The target is a DUF4926 domain-containing protein from Bacteroidota.

Target sequence: MEALRVHDPMGLTAPLPEYNLRRGEIGVIVDIGPENQYLVEFVGKNGIPYAMPTIHINNLMKVFLQADLL

Starting binder sequence: PIKRLDKPEDFGPYLAEGIKKLMATGDPFTVIVPAEHAQAFAKPGIDAVKAVRDEYPIFLNMIRAPEGDEDLAAFTFRPAKPN

Every structure and binding effect described here is predicted by computation, not measured.

The first step is A35G, in a binder loop where the alanine only grazes target I48. The A35G variant is predicted to bind the target about as well as the starting design. The glycine makes no steady contact, and binder A42 loses its packing on target M52 and binder N61 its side-chain hydrogen bond to target T54. The alanine's methyl group seems to contribute little, and the starting sequence remains the working design.

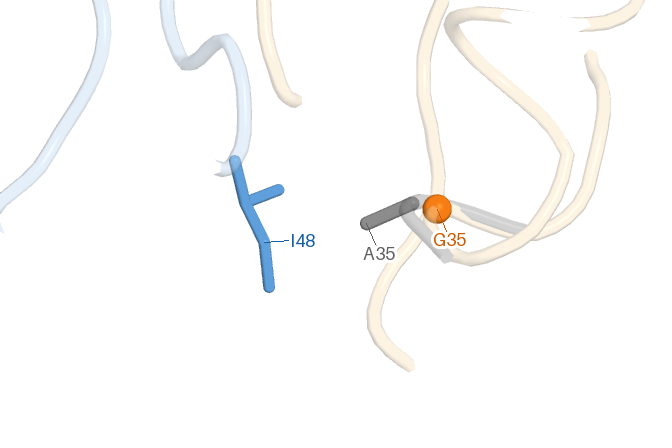
A35G beside target I48, with the old side chain in gray, the new one in orange and target residues in blue. Throughout, dashed lines are the polar contacts of just the one model drawn; a bond that most other predictions lack is treated as absent in the text.

Next comes F59P+L60F, in the binder's third strand. F59 packs against target P34, Q37 and T54, while L60 lies on target L39 and M52 and hydrogen-bonds to T54 through its backbone. After these swaps, the predicted affinity is lower. The variant has no reliable placement on the target and is set aside. Proline may distort the strand, or phenylalanine may crowd the leucine's site; the two effects cannot be separated.

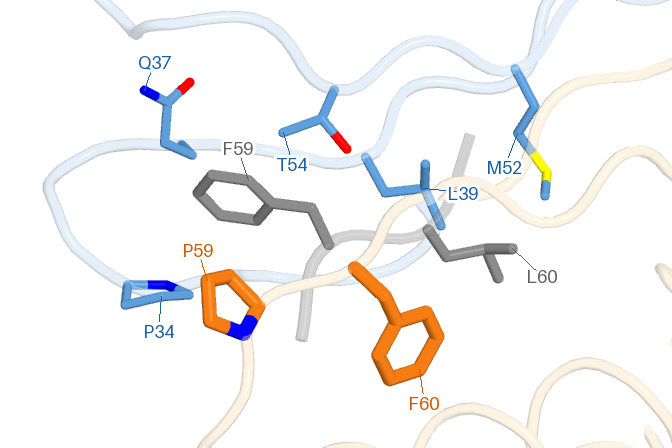
F59P+L60F laid onto the earlier design's pose, with target P34, Q37, L39, M52 and T54.

F59Y adds a hydroxyl to the same ring that rests on target P34, Q37 and T54. In the model, this variant may well bind as tightly as the working design. Tyrosine keeps the same partners, which suggests that the ring does the work and the hydroxyl is merely tolerated. F59 is retained.

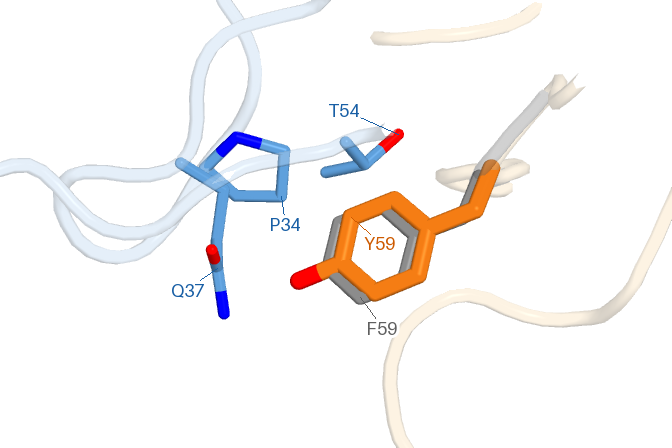
F59Y with target P34, Q37 and T54.

I46W alters the binder's second helix, where the isoleucine sits against target V30, D31 and L39. The I46W variant is predicted to bind the target worse. No dependable bound structure emerges, plausibly because the indole ring is too large for a site that suits isoleucine. The swap is dropped.

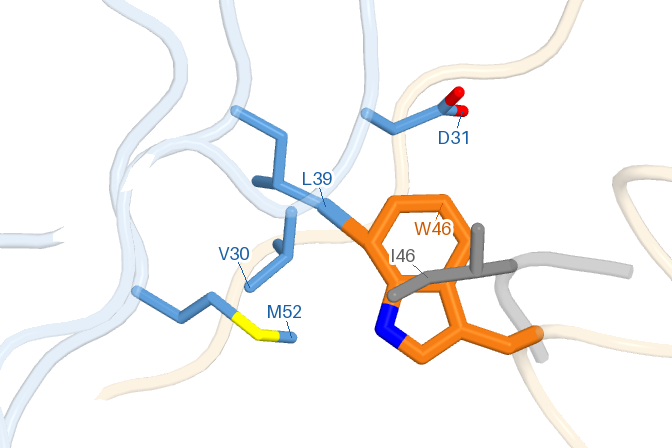
I46W with target V30, D31, L39 and M52.

F59L+L60K returns to the third strand, replacing the ring on target P34, Q37 and T54 and the leucine on target L39 and M52. The computed affinity after this pair is lower, and the binding arrangement becomes uncertain. Leucine offers less flat surface than phenylalanine, and lysine would bring a charge onto a nonpolar patch. Either could be responsible, and neither is kept.

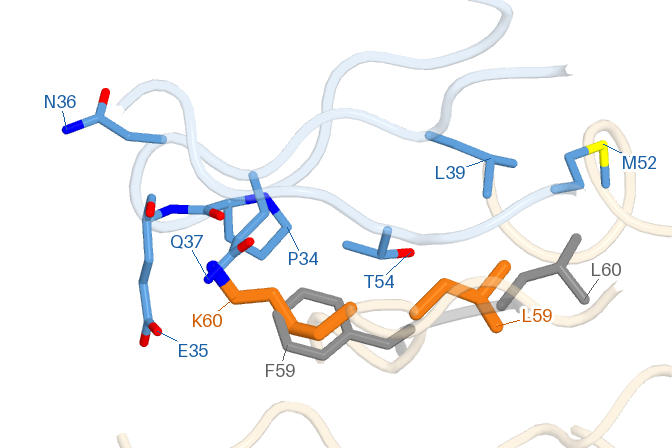
F59L+L60K superposed on the earlier design's pose, with target P34, E35, Q37, L39, M52 and T54 among the residues drawn.

In F75Y+K81L, the binder's fourth-strand F75 starts out packed on target M52, and its loop residue K81 just reaches target E35. The predictions suggest this variant may well bind less tightly than the working design. It cannot be placed with confidence. A hydroxyl may be unwelcome beside the methionine, or the lysine's charge may be missed near the glutamate. The working design stands.

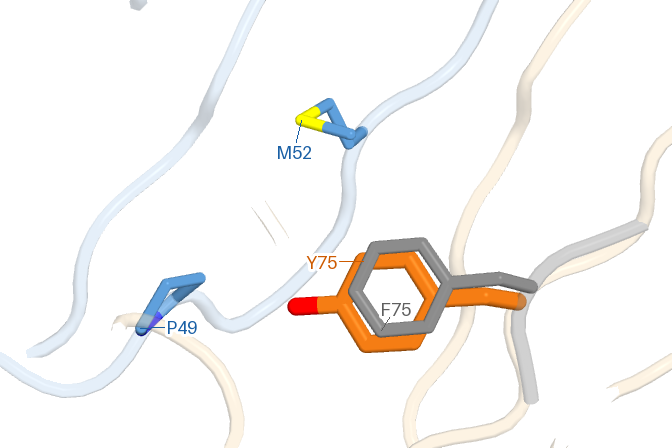
F75Y with target P49 and M52.

The next step is A42K+N61D. Binder A42, in the second helix, touches target M52, and third-strand N61 hydrogen-bonds to target Y19 and T54, including the T54 backbone. The A42K+N61D variant is predicted to bind the target better. K42 still packs on M52 and also reaches target E41, forming a salt bridge. D61 preserves the asparagine's hydrogen bonds and packs on Y19, while binder Q39 gains a hydrogen bond to E41. The new charge pair is an attractive explanation, although neither swap is tested separately. Both enter the working design.

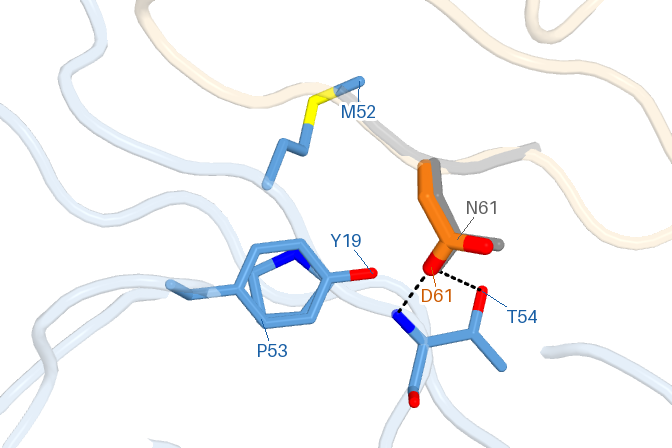
N61D with target Y19, M52, P53 and T54.

V49I lengthens a second-helix side chain of the binder that has no steady contact with the target. After V49I, the predicted affinity is higher. The isoleucine only brushes target D31, so direct contact hardly explains the gain. The extra carbon may fill space at the edge of the interface or help seat the helix. I49 is carried forward.

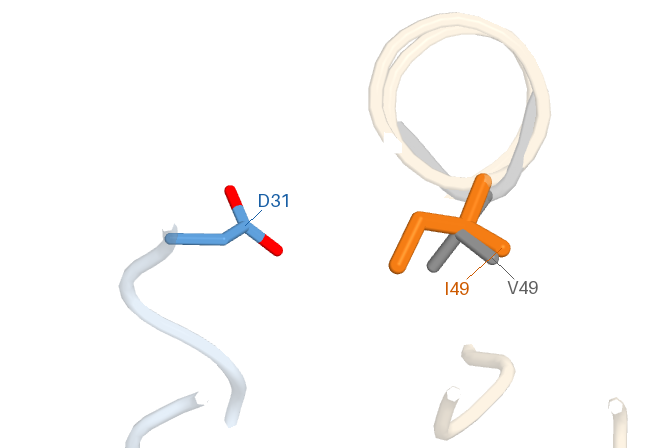
V49I near target D31.

F59Y+L60A combines tyrosine at the binder position facing target P34, Q37 and T54 with a shortening of the leucine that covers target L39 and M52. As modelled, the variant may well bind far less tightly than the working design. Y59 keeps the ring's contacts, and A60 keeps the backbone hydrogen bond to T54 but loses the side-chain packing. Binder D61 gains packing, including on target P53, while binder R64 loses its hydrogen bond to the backbone of target P49. Since F59Y alone was neutral in the starting design, the missing leucine is the likelier cause. The pair is discarded.

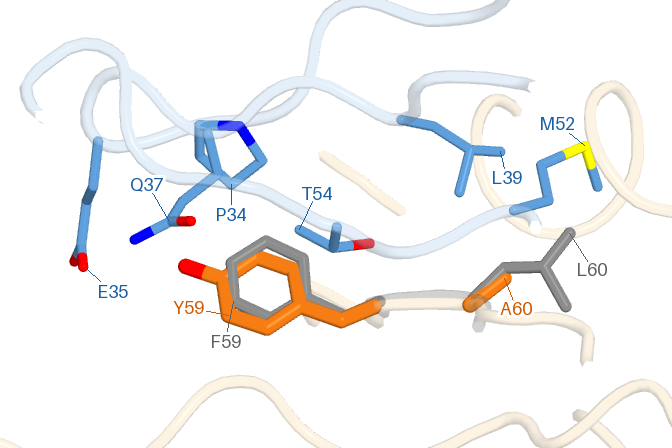
F59Y+L60A with target P34, E35, Q37, L39, M52 and T54.

K50R+A73Y involves two separate parts of the binder. In the working design, second-helix K50 makes only glancing contact with target D31, and fourth-strand A73 has no steady target partner. This variant is predicted to bind the target far better. R50 forms a salt bridge with D31, and Y73 packs on target P49 and hydrogen-bonds to its backbone.

Elsewhere, binder R53 gains packing on target P34, binder D61 packs on target P53, and binder K81 forms a salt bridge with target E35. Some packing is lost: binder A38 on target P49, binder K42 on target E41, and binder I46 on target V30. Arginine's broad charged end suits a carboxylate, and tyrosine spans a gap that alanine cannot, so both swaps may contribute. Both are adopted.

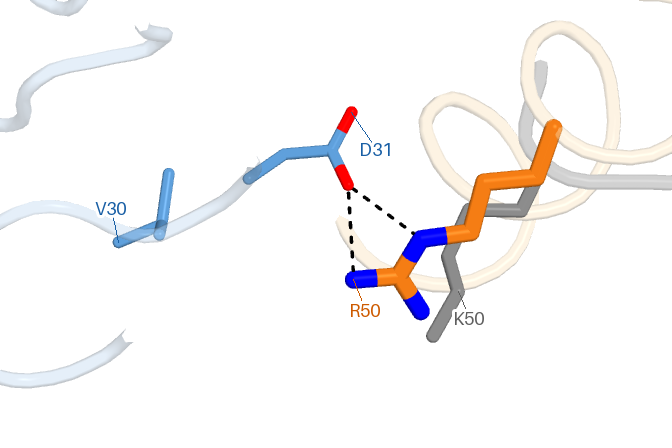
K50R with target V30 and D31.

G12A adds a methyl group in the binder's first helix, at a position with no steady target contact. The computed affinity after G12A is about the same. The alanine makes no steady contact either, and any benefit to the helix does not show in the outcome. G12 stays.

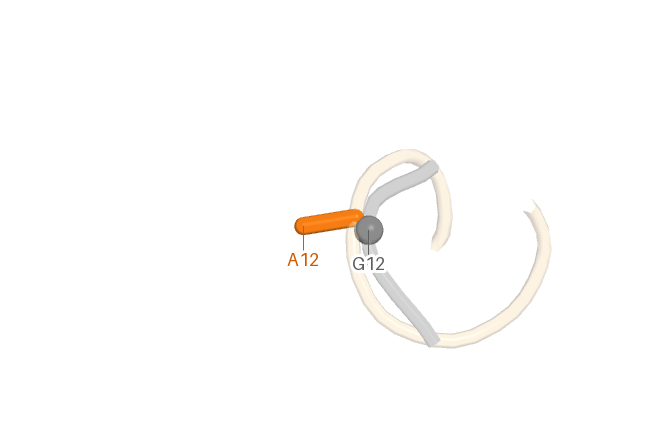
G12A, with no target residue close enough to be drawn.

F59Y+R78D again changes the binder ring on target P34, Q37 and T54, and reverses the charge of a fourth-strand arginine that lightly touches T54. By prediction, this variant may well bind less tightly than the working design. Y59 holds the usual contacts, while D78 has no steady partner on the target. The binder's tail makes new contacts, with P82 on target T54 and N83 on target L16 and the T54 backbone, but these do not compensate. Given the earlier neutrality of F59Y, losing the arginine is the more probable cause. Neither swap is retained.

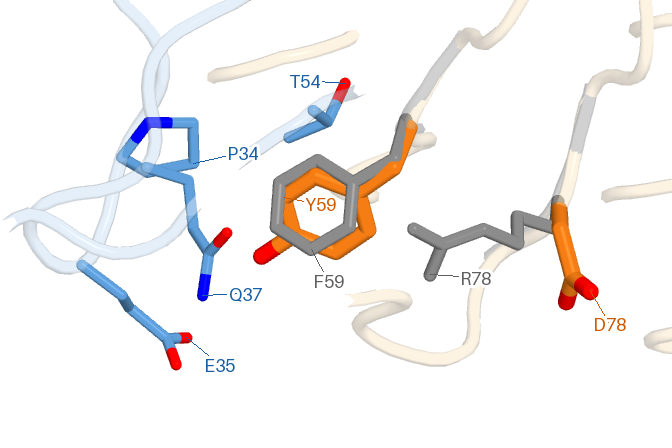
F59Y+R78D with target P34, E35, Q37 and T54.

R50L puts a nonpolar side chain in place of the binder arginine that forms a salt bridge with target D31. The R50L variant is predicted to bind the target far worse, and the model finds no convincing position for it. Leucine cannot pair with the carboxylate and may shield it from water. This single swap supports an important role for R50, which remains in place.

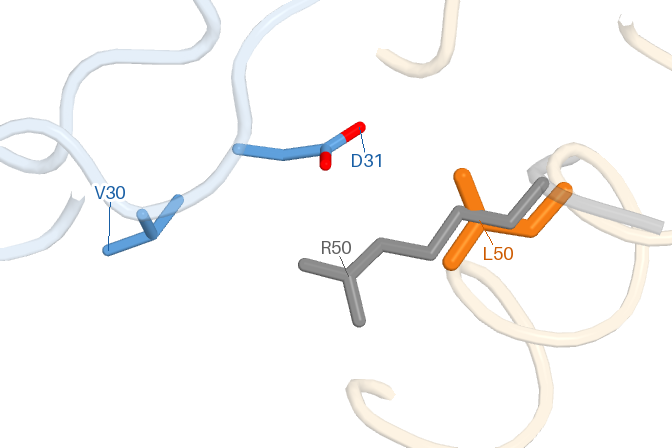
R50L with target V30 and D31.

I49W+R53M changes two more second-helix residues of the binder. I49 grazes target D31, while R53 forms a salt bridge with D31, hydrogen-bonds to the backbone of target I32 and packs on target P34. After these swaps, the expected affinity is much lower, with no well-defined complex. Methionine cannot reproduce the arginine's polar interactions, and tryptophan may be too bulky at position 49. Their shares of the loss are unknown, and both are rejected.

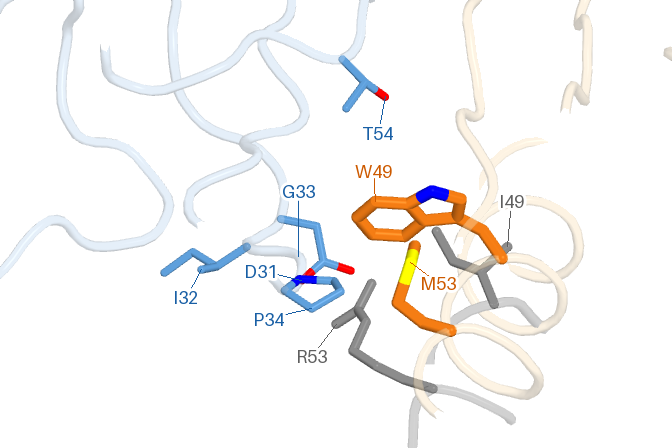
I49W+R53M with target D31, I32, G33, P34 and T54.

Q39R+I49V also falls in the binder's second helix. Q39 has no steady target contact at this stage, and I49 has its slight touch on target D31. The modelled variant may well bind less tightly than the working design. Neither R39 nor V49 contacts the target steadily, although binder R50 gains packing on D31. The return to valine undoes an earlier gain and probably contributes, but an effect of R39 cannot be excluded. The working design is unchanged.

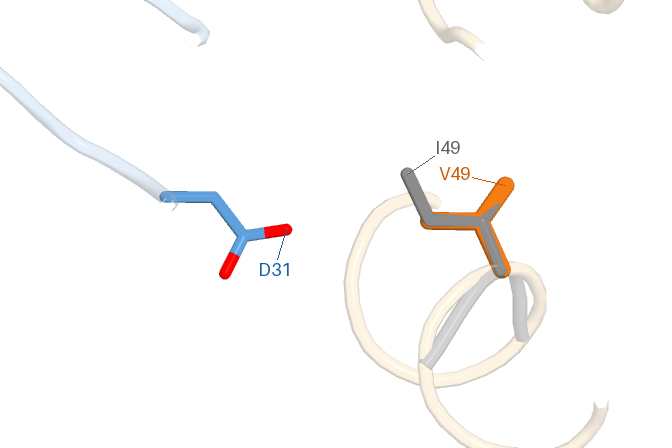
I49V near target D31.

I46G+L60V shrinks two nonpolar side chains of the binder. I46 now packs on target D31 and L39, and the steady contact of L60 is its backbone hydrogen bond to target T54. The I46G+L60V variant is predicted to bind the target far worse and has no trustworthy bound structure. Glycine removes the packing and may loosen the helix, while valine may fill the leucine's space poorly. The loss cannot be assigned to either alone, and neither is kept.

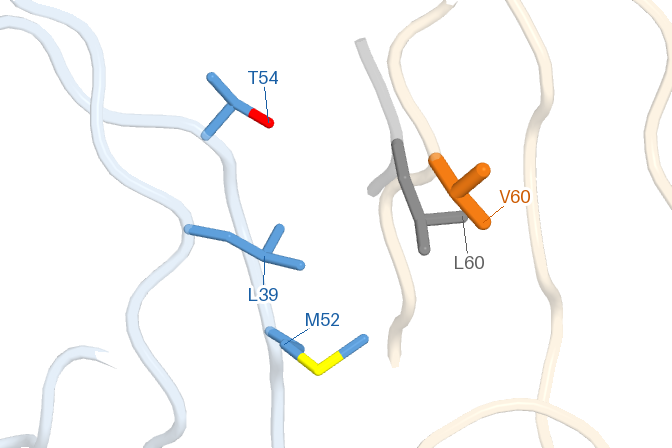
L60V with target L39, M52 and T54.

R78N replaces the binder arginine that skims target T54 with a shorter, neutral residue. After R78N, the predicted affinity is lower. The asparagine has no steady target contact, and so faint an original contact does not readily explain the loss. Together with the R78D variant, the result suggests that the arginine's length or positive charge matters, perhaps near this partly acidic surface or within the binder's own fold. R78 is retained.

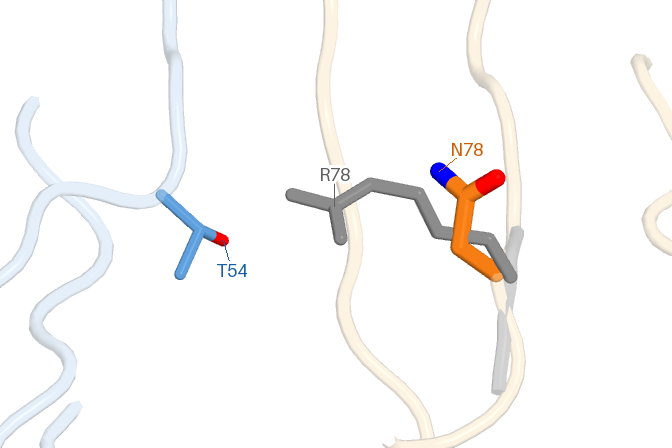
R78N near target T54.

The best design overall carries A42K+V49I+K50R+N61D+A73Y. It is predicted to bind far better than the starting design, and its interface is modelled with confidence.

Final binder sequence: PIKRLDKPEDFGPYLAEGIKKLMATGDPFTVIVPAEHAQAFKKPGIDAIRAVRDEYPIFLDMIRAPEGDEDLYAFTFRPAKPN

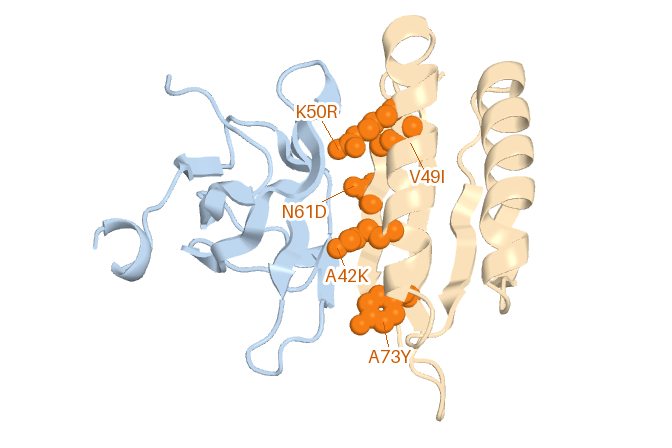
The whole final complex, with the target in pale blue, the binder in pale orange and side chains that differ from the start as orange spheres.

For this target, the predictions favor long, positively charged binder side chains opposite its acidic residues: R50 and R53 at D31, K42 at E41, and K81 at E35. The clearest evidence is for R50. They also favor keeping binder R78, despite its marginal contact.

The binder's third strand supplies backbone hydrogen bonds, from L60 to target T54, M62 to target M52 and R64 to target Y50. Along it, the favored side chains are phenylalanine or tyrosine at 59 over target P34, Q37 and T54, leucine at 60, and a small polar residue such as aspartate at 61 by the T54 backbone. Binder M62 packs on target A51 and M52, and binder I63 on target Y19. Medium-sized nonpolar residues suit the second helix, with isoleucine at 46 against target D31 and L39 and another at 49. Tyrosine at binder position 73 offers both a ring and a hydrogen bond to target P49.

The predictions argue against nonpolar replacements for the arginines at target D31, tryptophan at binder position 46, and short replacements for binder R78. On the less direct evidence of paired swaps, they also disfavor proline in the third strand, shrinking I46, changing the size of I49, replacing L60, and altering F75 and K81 together.